# Designing a minibinder for an OB domain

A tyrosine on one strand of the target, an OB domain-containing protein, offers a binder both an aromatic ring to lie against and a hydroxyl for hydrogen bonding. All structures and binding outcomes here are computed, and none is measured.

Target sequence: MKIREIKRGMSGISVEGKIVEKSETRRVRTRYGLRSVADVTIQDDTGSIKLSLWEEKIDSVSIGDRVKVSDAYVTEFRNELQLNIPRSGNLEITEENILEL

Starting binder, 90 residues: SFIRYQIGLIKYYVRAFVGSNDAEAYKAFIKKIREFKRIFRARLKLEKPGSKEARKIERLIDIVDELELSADNGFPVDRMLANLEEVENQ

In silico complex, binder last:
């Protein structure tokens, strides 16, 4: 689906976009202990959205990569929607950016 | 107030859930989440549509739904607690 179509409360969605921004990694307490999380901003022709990446997924992507997330769910923080990947979900790099050095 | 009391309870259960790593804690947490939603939906019916209190309760329902979606995943608890505090401080 297109990023502009994403609404509060959606789950089980698939979204594709180019990573245009990547935050610093932070450590967050979870029920599974202290885990690393970072946000990327993904963009398509309709808009952009934050995507939260956990642990090894953080370093699996770079700015300029095109990615597809599957079975994502949407949360809201400070009036911004964010995509999240559940355990049943997937992150796929569909195109690596070799021109953005 | 109703809102402040309920937020305090939600925070308590979120912190207890994060401090535990077993299936019974998850099951108990989900049961409480669904109970909060029932309570909030019932209370919302008593509020004037569009009122400040109604908007707070609607936001709490959204937050509780997000907690349910996130519970079996490594969700950022700091952001969820901040969302609750934002409602509390309106």
């Amino acid at each position: 689906m297109k990023i502009r179509e994403i609404k509060r409360g959606m789950s089980g969605i698939s979204v594709e976009g180019k990573i245009v921004e990547k935050s610093e990694t932070r450590r967050v307490r979870t029920r599974y202990g202290l885990r690393s999380v970072a946000d990327v901003t993904i963009q398509d022709d309709t808009g952009s959205i934050k995507l939260s990446l956990w642990e090894e997924k953080i370093d699996s992507v770079s700015i300029g990569d095109r990615v597809k997330v599957s079975d994502a769910y949407v949360t809201e923080f400070r009036n911004e929607l964010q995509l999240n990947i559940p355990r049943s979900g997937n992150l796929e790099i569909t195109e690596e950016n070799i021109l953005e050095l | 107030s109703f809102i402040r009391y309920q937020i305090g309870l939600i925070k308590y259960y979120v912190r207890a859930f994060v401090g535990s790593n077993d299936a019974e804690a998850y099951k108990a947490f989900i049961k409480k989440i669904r109970e909060f939603k029932r309570i909030f939906r019932a209370r919302l019916k008593l509020e004037k549509p569009g009122s400040k209190e109604a908007r707070k309760i609607e936001r709490l329902i959204d937050i509780v739904d997000e907690l349910e979606l996130s519970a079996d995943n490594g969700f950022p608890v700091d952001r969820m607690l901040a969302n609750l505090e934002e409602v509390e401080n309106q």

Each step mutates the best design so far and is compared with it. Mutations always refer to the binder.

## Step 1: N73L and D78E

Binder N73, on helix 3, rests on target P86 and hydrogen-bonds to the backbone of target R87. Binder D78, on helix 4, grazes target V28. How does the pair rate: helpful, hurtful or neutral?

Result: It is predicted to hurt and is dropped. No reliable pose emerges. Leucine's inability to form side-chain hydrogen bonds may matter, but neither mutation is tested alone.

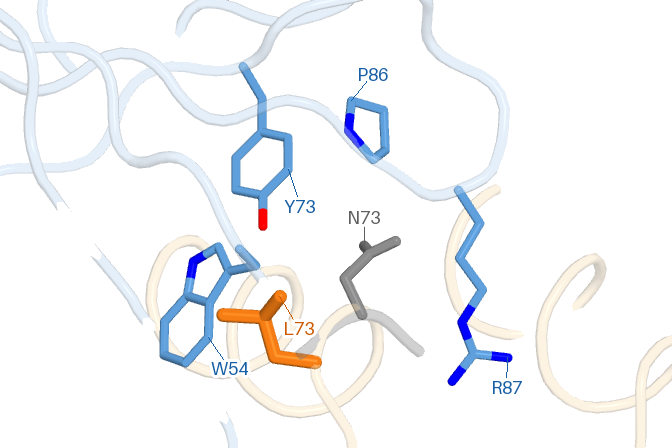
N73L, with the old side chain gray, the new one orange, and target W54, Y73, P86 and R87 blue. Here and below, any dashes link polar atoms that lie close in one sampled model; the text follows the consensus of the predictions, so the two can differ.

## Step 2: L69W

Binder L69, on helix 3, lies against target Y73. Does L69W make this a weaker binder?

Result: Yes, weaker in the prediction, so leucine stays. The variant cannot be placed confidently, perhaps because tryptophan is too bulky beside the tyrosine.

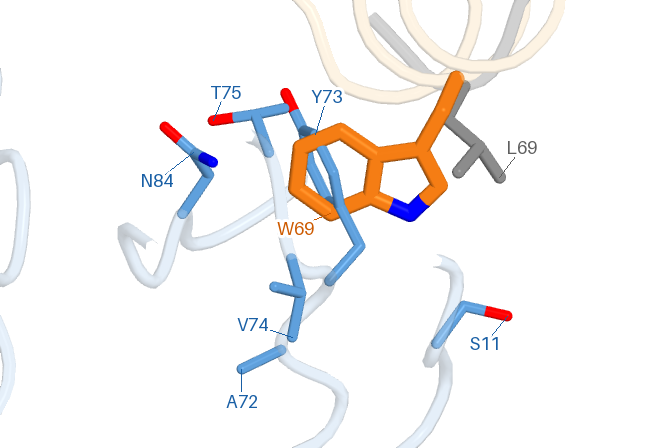
L69W laid onto the earlier pose, with target S11, A72, Y73, V74, T75 and N84.

## Step 3: D72A and G74R

Binder D72, on helix 3, hydrogen-bonds through its backbone to target R87. Binder G74, in a loop, brushes target T30, Y32 and W54. Is this variant predicted to be the better binder?

Result: No, it is predicted far worse and is discarded. Its pose is uncertain. Arginine may not fit where glycine does, though the two effects cannot be separated.

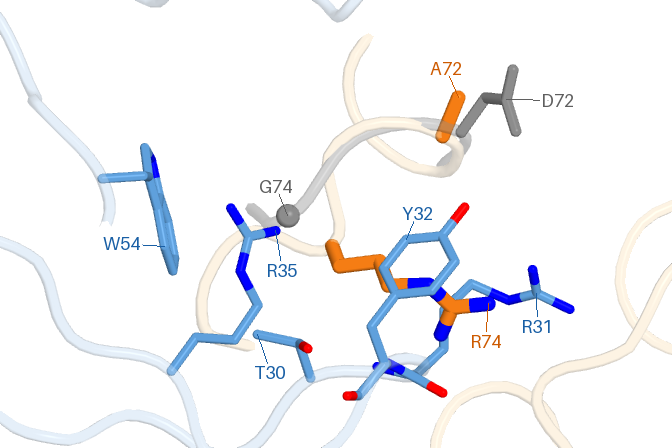
G74R and D72A laid onto the earlier pose, with target T30, R31, Y32, R35 and W54.

## Step 4: E66F

Binder E66, on helix 3, sits against target T75 and hydrogen-bonds to the backbone of target E76. After E66F, does the binder attach better?

Result: No, it is expected to attach far less well, and glutamate stays. No dependable complex emerges, plausibly because the ring cannot replace that hydrogen bond.

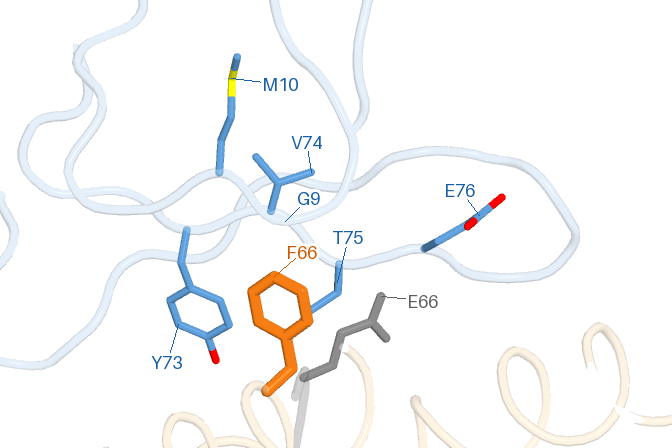
E66F with target G9, M10, Y73, V74, T75 and E76.

## Step 5: D65K

Binder D65, on helix 3, has no consistent contact with the target. Does D65K improve binding, or is it a liability?

Result: It improves predicted binding and is carried forward. The lysine only grazes target G9, but new hydrogen bonds join the binder's S20 backbone to target R31, binder R59 to the target's E76 backbone, and binder N73 to target Y73. Binder D62 loses its packing and salt bridge with target R8. The benefit may come from a slightly different seating of the binder.

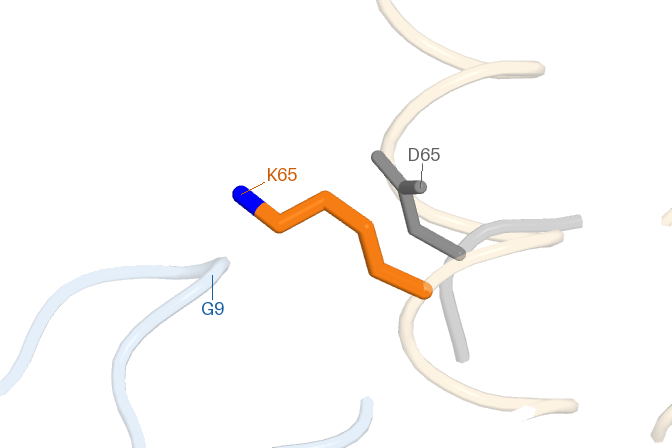
D65K with target G9.

## Step 6: L69M and R79I

Binder L69 contacts target Y73. Binder R79, on helix 4, meets three target residues: it leans on F77, hydrogen-bonds to Q82 and lies near the similarly charged R26. Does the pair help or harm?

Result: It harms modelled binding and is dropped. Both replacements keep their aromatic partners, but isoleucine gives up the hydrogen bond. Binder D72 loses a salt bridge to target R87, and binder N73 switches hydrogen-bond partners. The polar losses may outweigh any relief from repulsion.

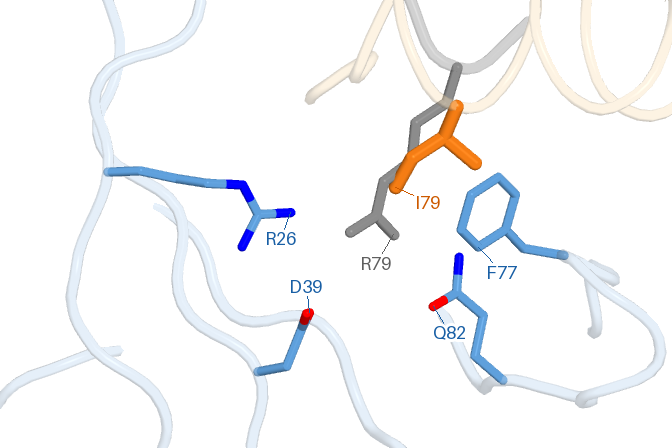
R79I with target R26, D39, F77 and Q82.

## Step 7: Y26L and R59Y

Binder Y26, on helix 2, has no lasting target contact. Binder R59, on helix 3, grips target E76 through packing, a salt bridge and a hydrogen bond to its backbone. Is the pair helpful, hurtful or neutral?

Result: It is predicted to hurt greatly and is discarded. No clear pose emerges. Losing the charge pair is a plausible cause, though Y26L may contribute.

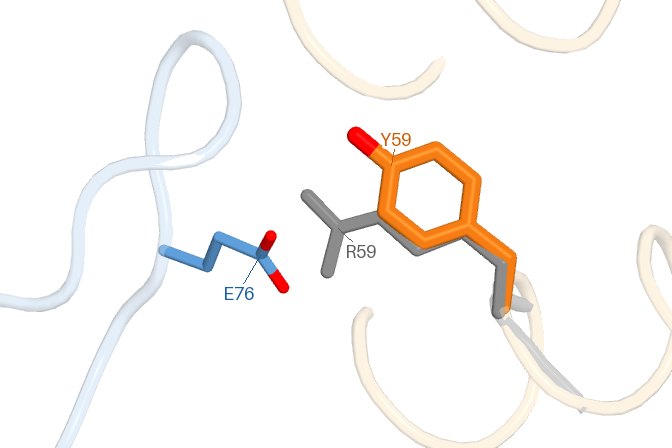
R59Y laid onto the earlier pose, with target E76.

## Step 8: N83K

Binder N83, on helix 4, hydrogen-bonds to the backbone of target E76. Might N83K weaken the binder?

Result: Yes, predicted binding is far weaker, so asparagine stays. The placement is unreliable; the short amide probably meets the backbone in a way lysine cannot.

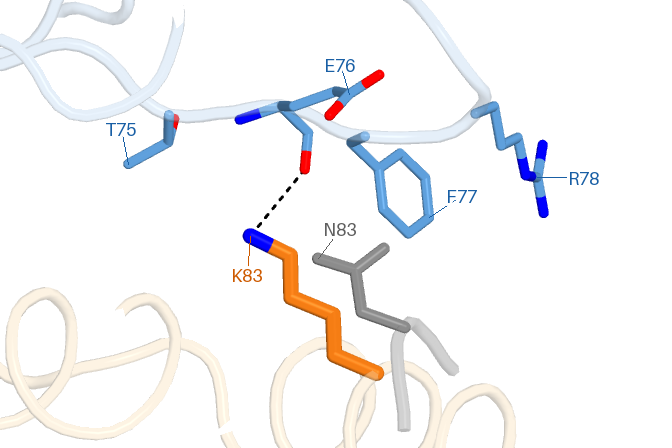
N83K with target T75, E76, F77 and R78.

## Step 9: F75D

Binder F75, in a loop, lightly contacts target R29 and T30. Is F75D predicted to be the better binder?

Result: No, it is predicted far worse and is dropped. No convincing pose remains. Such light contacts do not explain so large a loss.

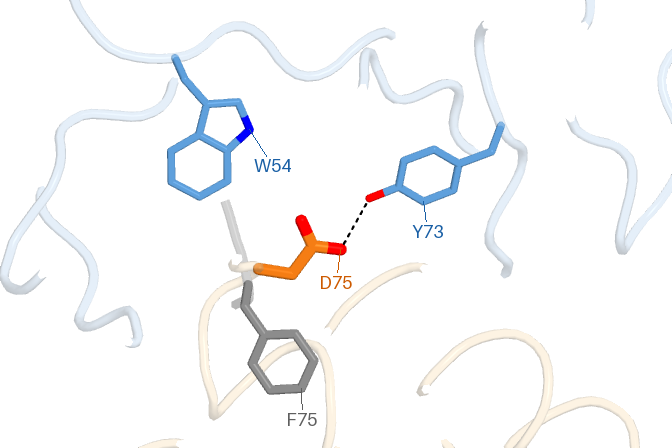
F75D with target W54 and Y73.

## Step 10: S70Y

Binder S70, on helix 3, hydrogen-bonds to target Y73. Does the binder attach better after S70Y?

Result: No, it is computed to attach far less well, and serine stays. The pose is unresolved. Tyrosine keeps a hydroxyl but probably holds it too far out, on a ring too large for the space.

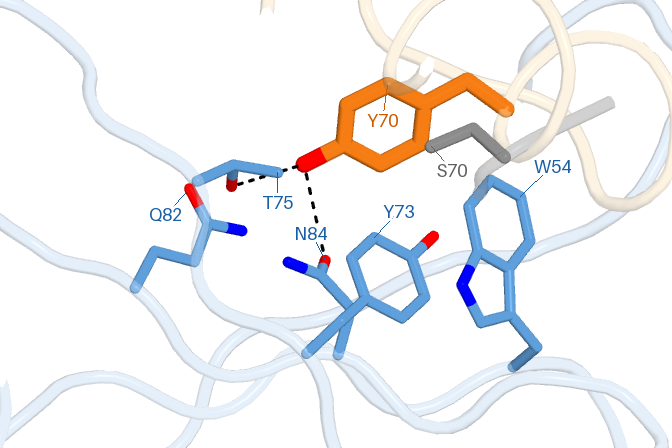
S70Y with target W54, Y73, T75, Q82 and N84.

## Step 11: R59Q and N83R

Binder R59 and N83 both hydrogen-bond to the backbone of target E76, and the arginine also pairs with its charge. Is changing both an improvement or a liability?

Result: It is a large predicted liability, and neither mutation is kept. No trustworthy complex emerges, possibly because both holds on that glutamate are disturbed.

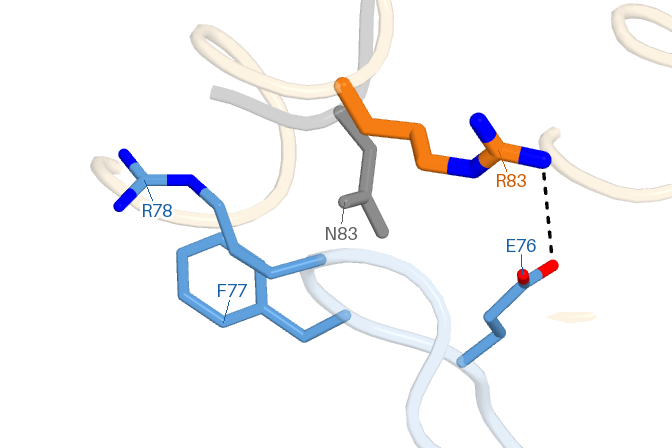
N83R with target E76, F77 and R78.

## Step 12: S70F

Binder S70 still hydrogen-bonds to target Y73. Plainly put, does S70F help or harm?

Result: It greatly harms predicted binding and is dropped. The binder finds no settled position. Rings fare poorly here with or without a hydroxyl, which suggests that size is the problem.

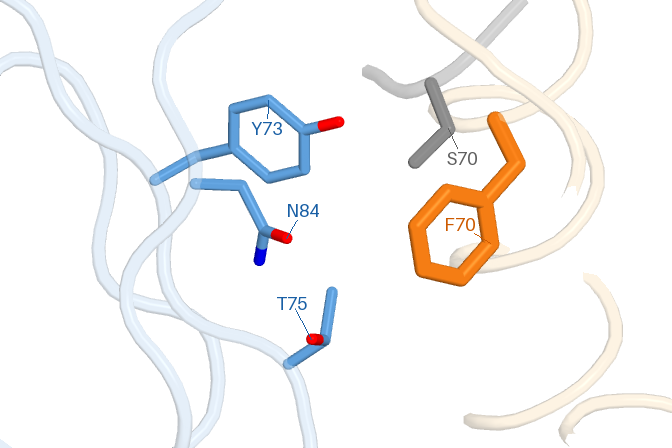
S70F with target Y73, T75 and N84.

## Step 13: K65E

Binder K65 just reaches target G9. Would you rate K65E helpful, hurtful or neutral?

Result: It is predicted to hurt badly, so lysine stays. Glutamate makes no steady contact. The hydrogen bonds that binder S20 and R59 gain in step 5 disappear, as does a salt bridge from binder D78 to target R29, while binder N73 bonds to the target's R87 backbone. Both acids rank below lysine, suggesting a preference for positive charge.

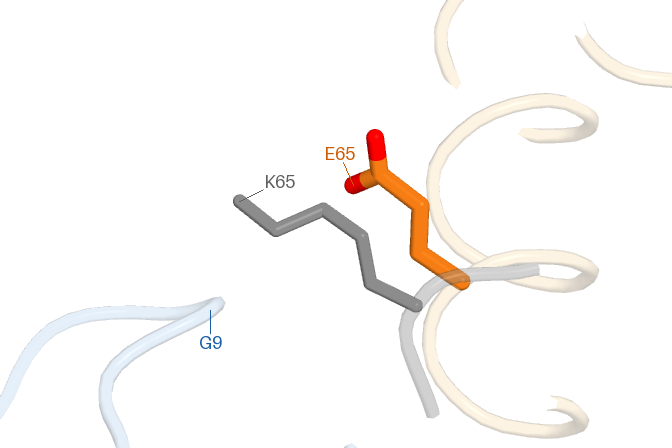
K65E with target G9.

## Step 14: N83V

Binder N83 holds the backbone of target E76. Does N83V make the binder weaker?

Result: Yes, far weaker as modelled, and it is discarded. No reliable pose appears. Valine's side chain cannot hydrogen-bond, which again suggests that the amide matters.

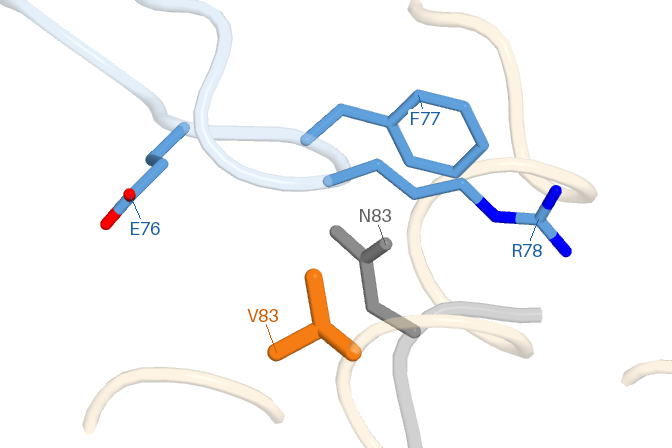
N83V with target E76, F77 and R78.

## Step 15: R59E and N83K

Binder R59 forms a salt bridge with target E76, whose backbone binder N83 also holds. Is this variant predicted to bind better?

Result: No, it is predicted far worse and is dropped. Its placement is uncertain. The new glutamate might repel target E76, but N83K alone already causes a large loss.

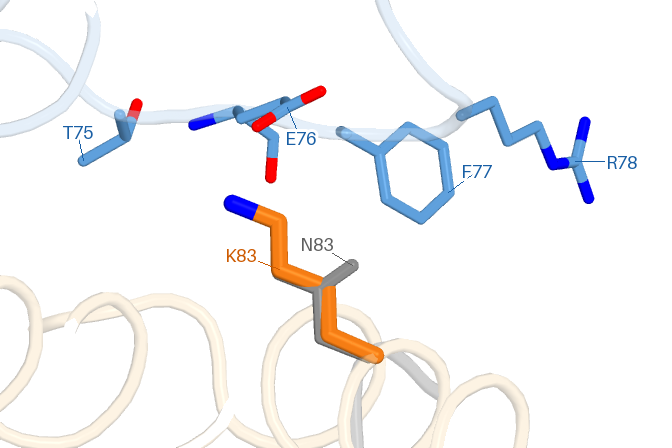
N83K laid onto the earlier pose, with target T75, E76, F77 and R78.

## Step 16: A82E

Binder A82, on helix 4, skims target F77. After A82E, does the binder attach better than before?

Result: Yes, it is predicted to attach better, and A82E is carried forward. Glutamate lies against target F77 and R78 and forms a salt bridge with the latter. That reach and charge seem to outweigh the loss of some contacts between binder R59 and target E76, and of binder D78's salt bridge to target R29.

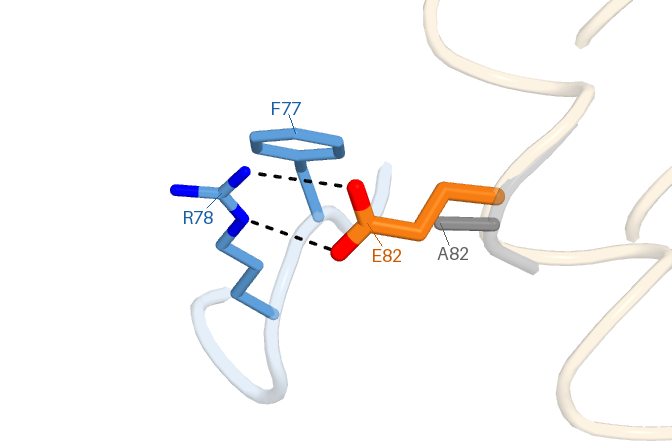
A82E, with the old binder laid onto the new pose, beside target F77 and R78.

## Step 17: A23D and D72E

Binder A23, on helix 2, has no regular target contact. Binder D72 forms a salt bridge with target R87 and hydrogen-bonds through its backbone to target R31 and R87. Does the pair improve binding, or is it a liability?

Result: It greatly improves predicted binding, and both mutations are kept. Binder D23 forms a salt bridge with target R31, which binder E72 only brushes, and binder N21 gains a hydrogen bond to the target's T30 backbone. The new charge pair is a plausible explanation, but neither mutation can be credited alone.

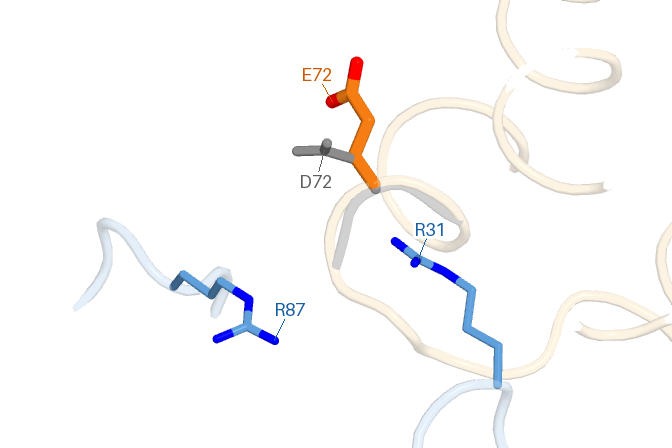
D72E with target R31 and R87.

## Step 18: Y26R

Binder Y26 now rests against target R31. Does Y26R help or harm?

Result: It severely harms computed binding, so tyrosine stays. Arginine keeps the contact but brings two positive charges together. Hydrogen bonds from binder N21 to the target's T30 backbone and from the binder's A71 backbone to target R31 are lost, probably through repulsion.

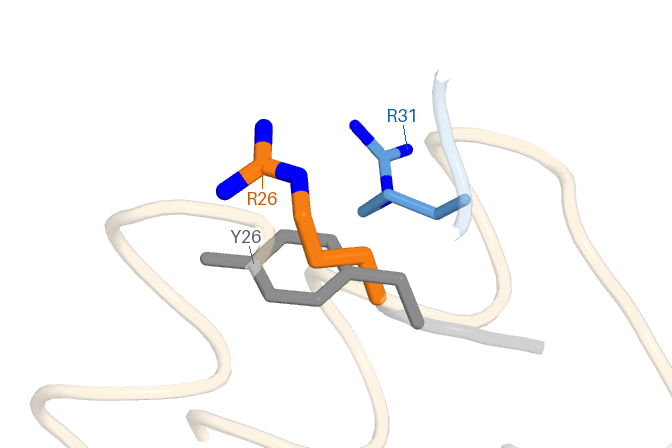
Y26R with target R31.

## What this target wants

The best design overall carries A23D, D65K, D72E and A82E, and is predicted to bind far better than the start.

Final sequence: SFIRYQIGLIKYYVRAFVGSNDDEAYKAFIKKIREFKRIFRARLKLEKPGSKEARKIERLIDIVKELELSAENGFPVDRMLENLEEVENQ

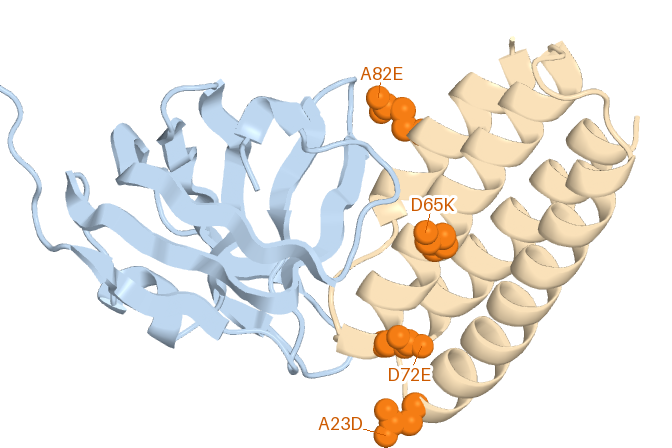
The final complex, with the target pale blue, the binder pale orange and side chains that differ from the start as orange spheres.

The predictions favor acidic side chains facing two target arginines: binder D23 at R31 and binder E82 at R78. Target R31 also has the uncharged rings of binder F17 and Y26 against it. Elsewhere they favor positive charge, with binder K65 bonding to the target's G9 backbone and binder R59 pairing with target E76, although R59 is never mutated alone.

They also favor polar groups that reach the target's backbone: binder E66 and N83 at target E76 and, less certainly, binder N73 at target R87. Around target Y73, the preferred binder residues are a small serine at 70, a moderately sized leucine at 69 and a phenylalanine at 75, which also contacts target W54.

In the binder, the predictions argue against aromatic rings at 66, 69 and 70, acids at 65 and 75, arginine at 26, and replacing the asparagine at 83.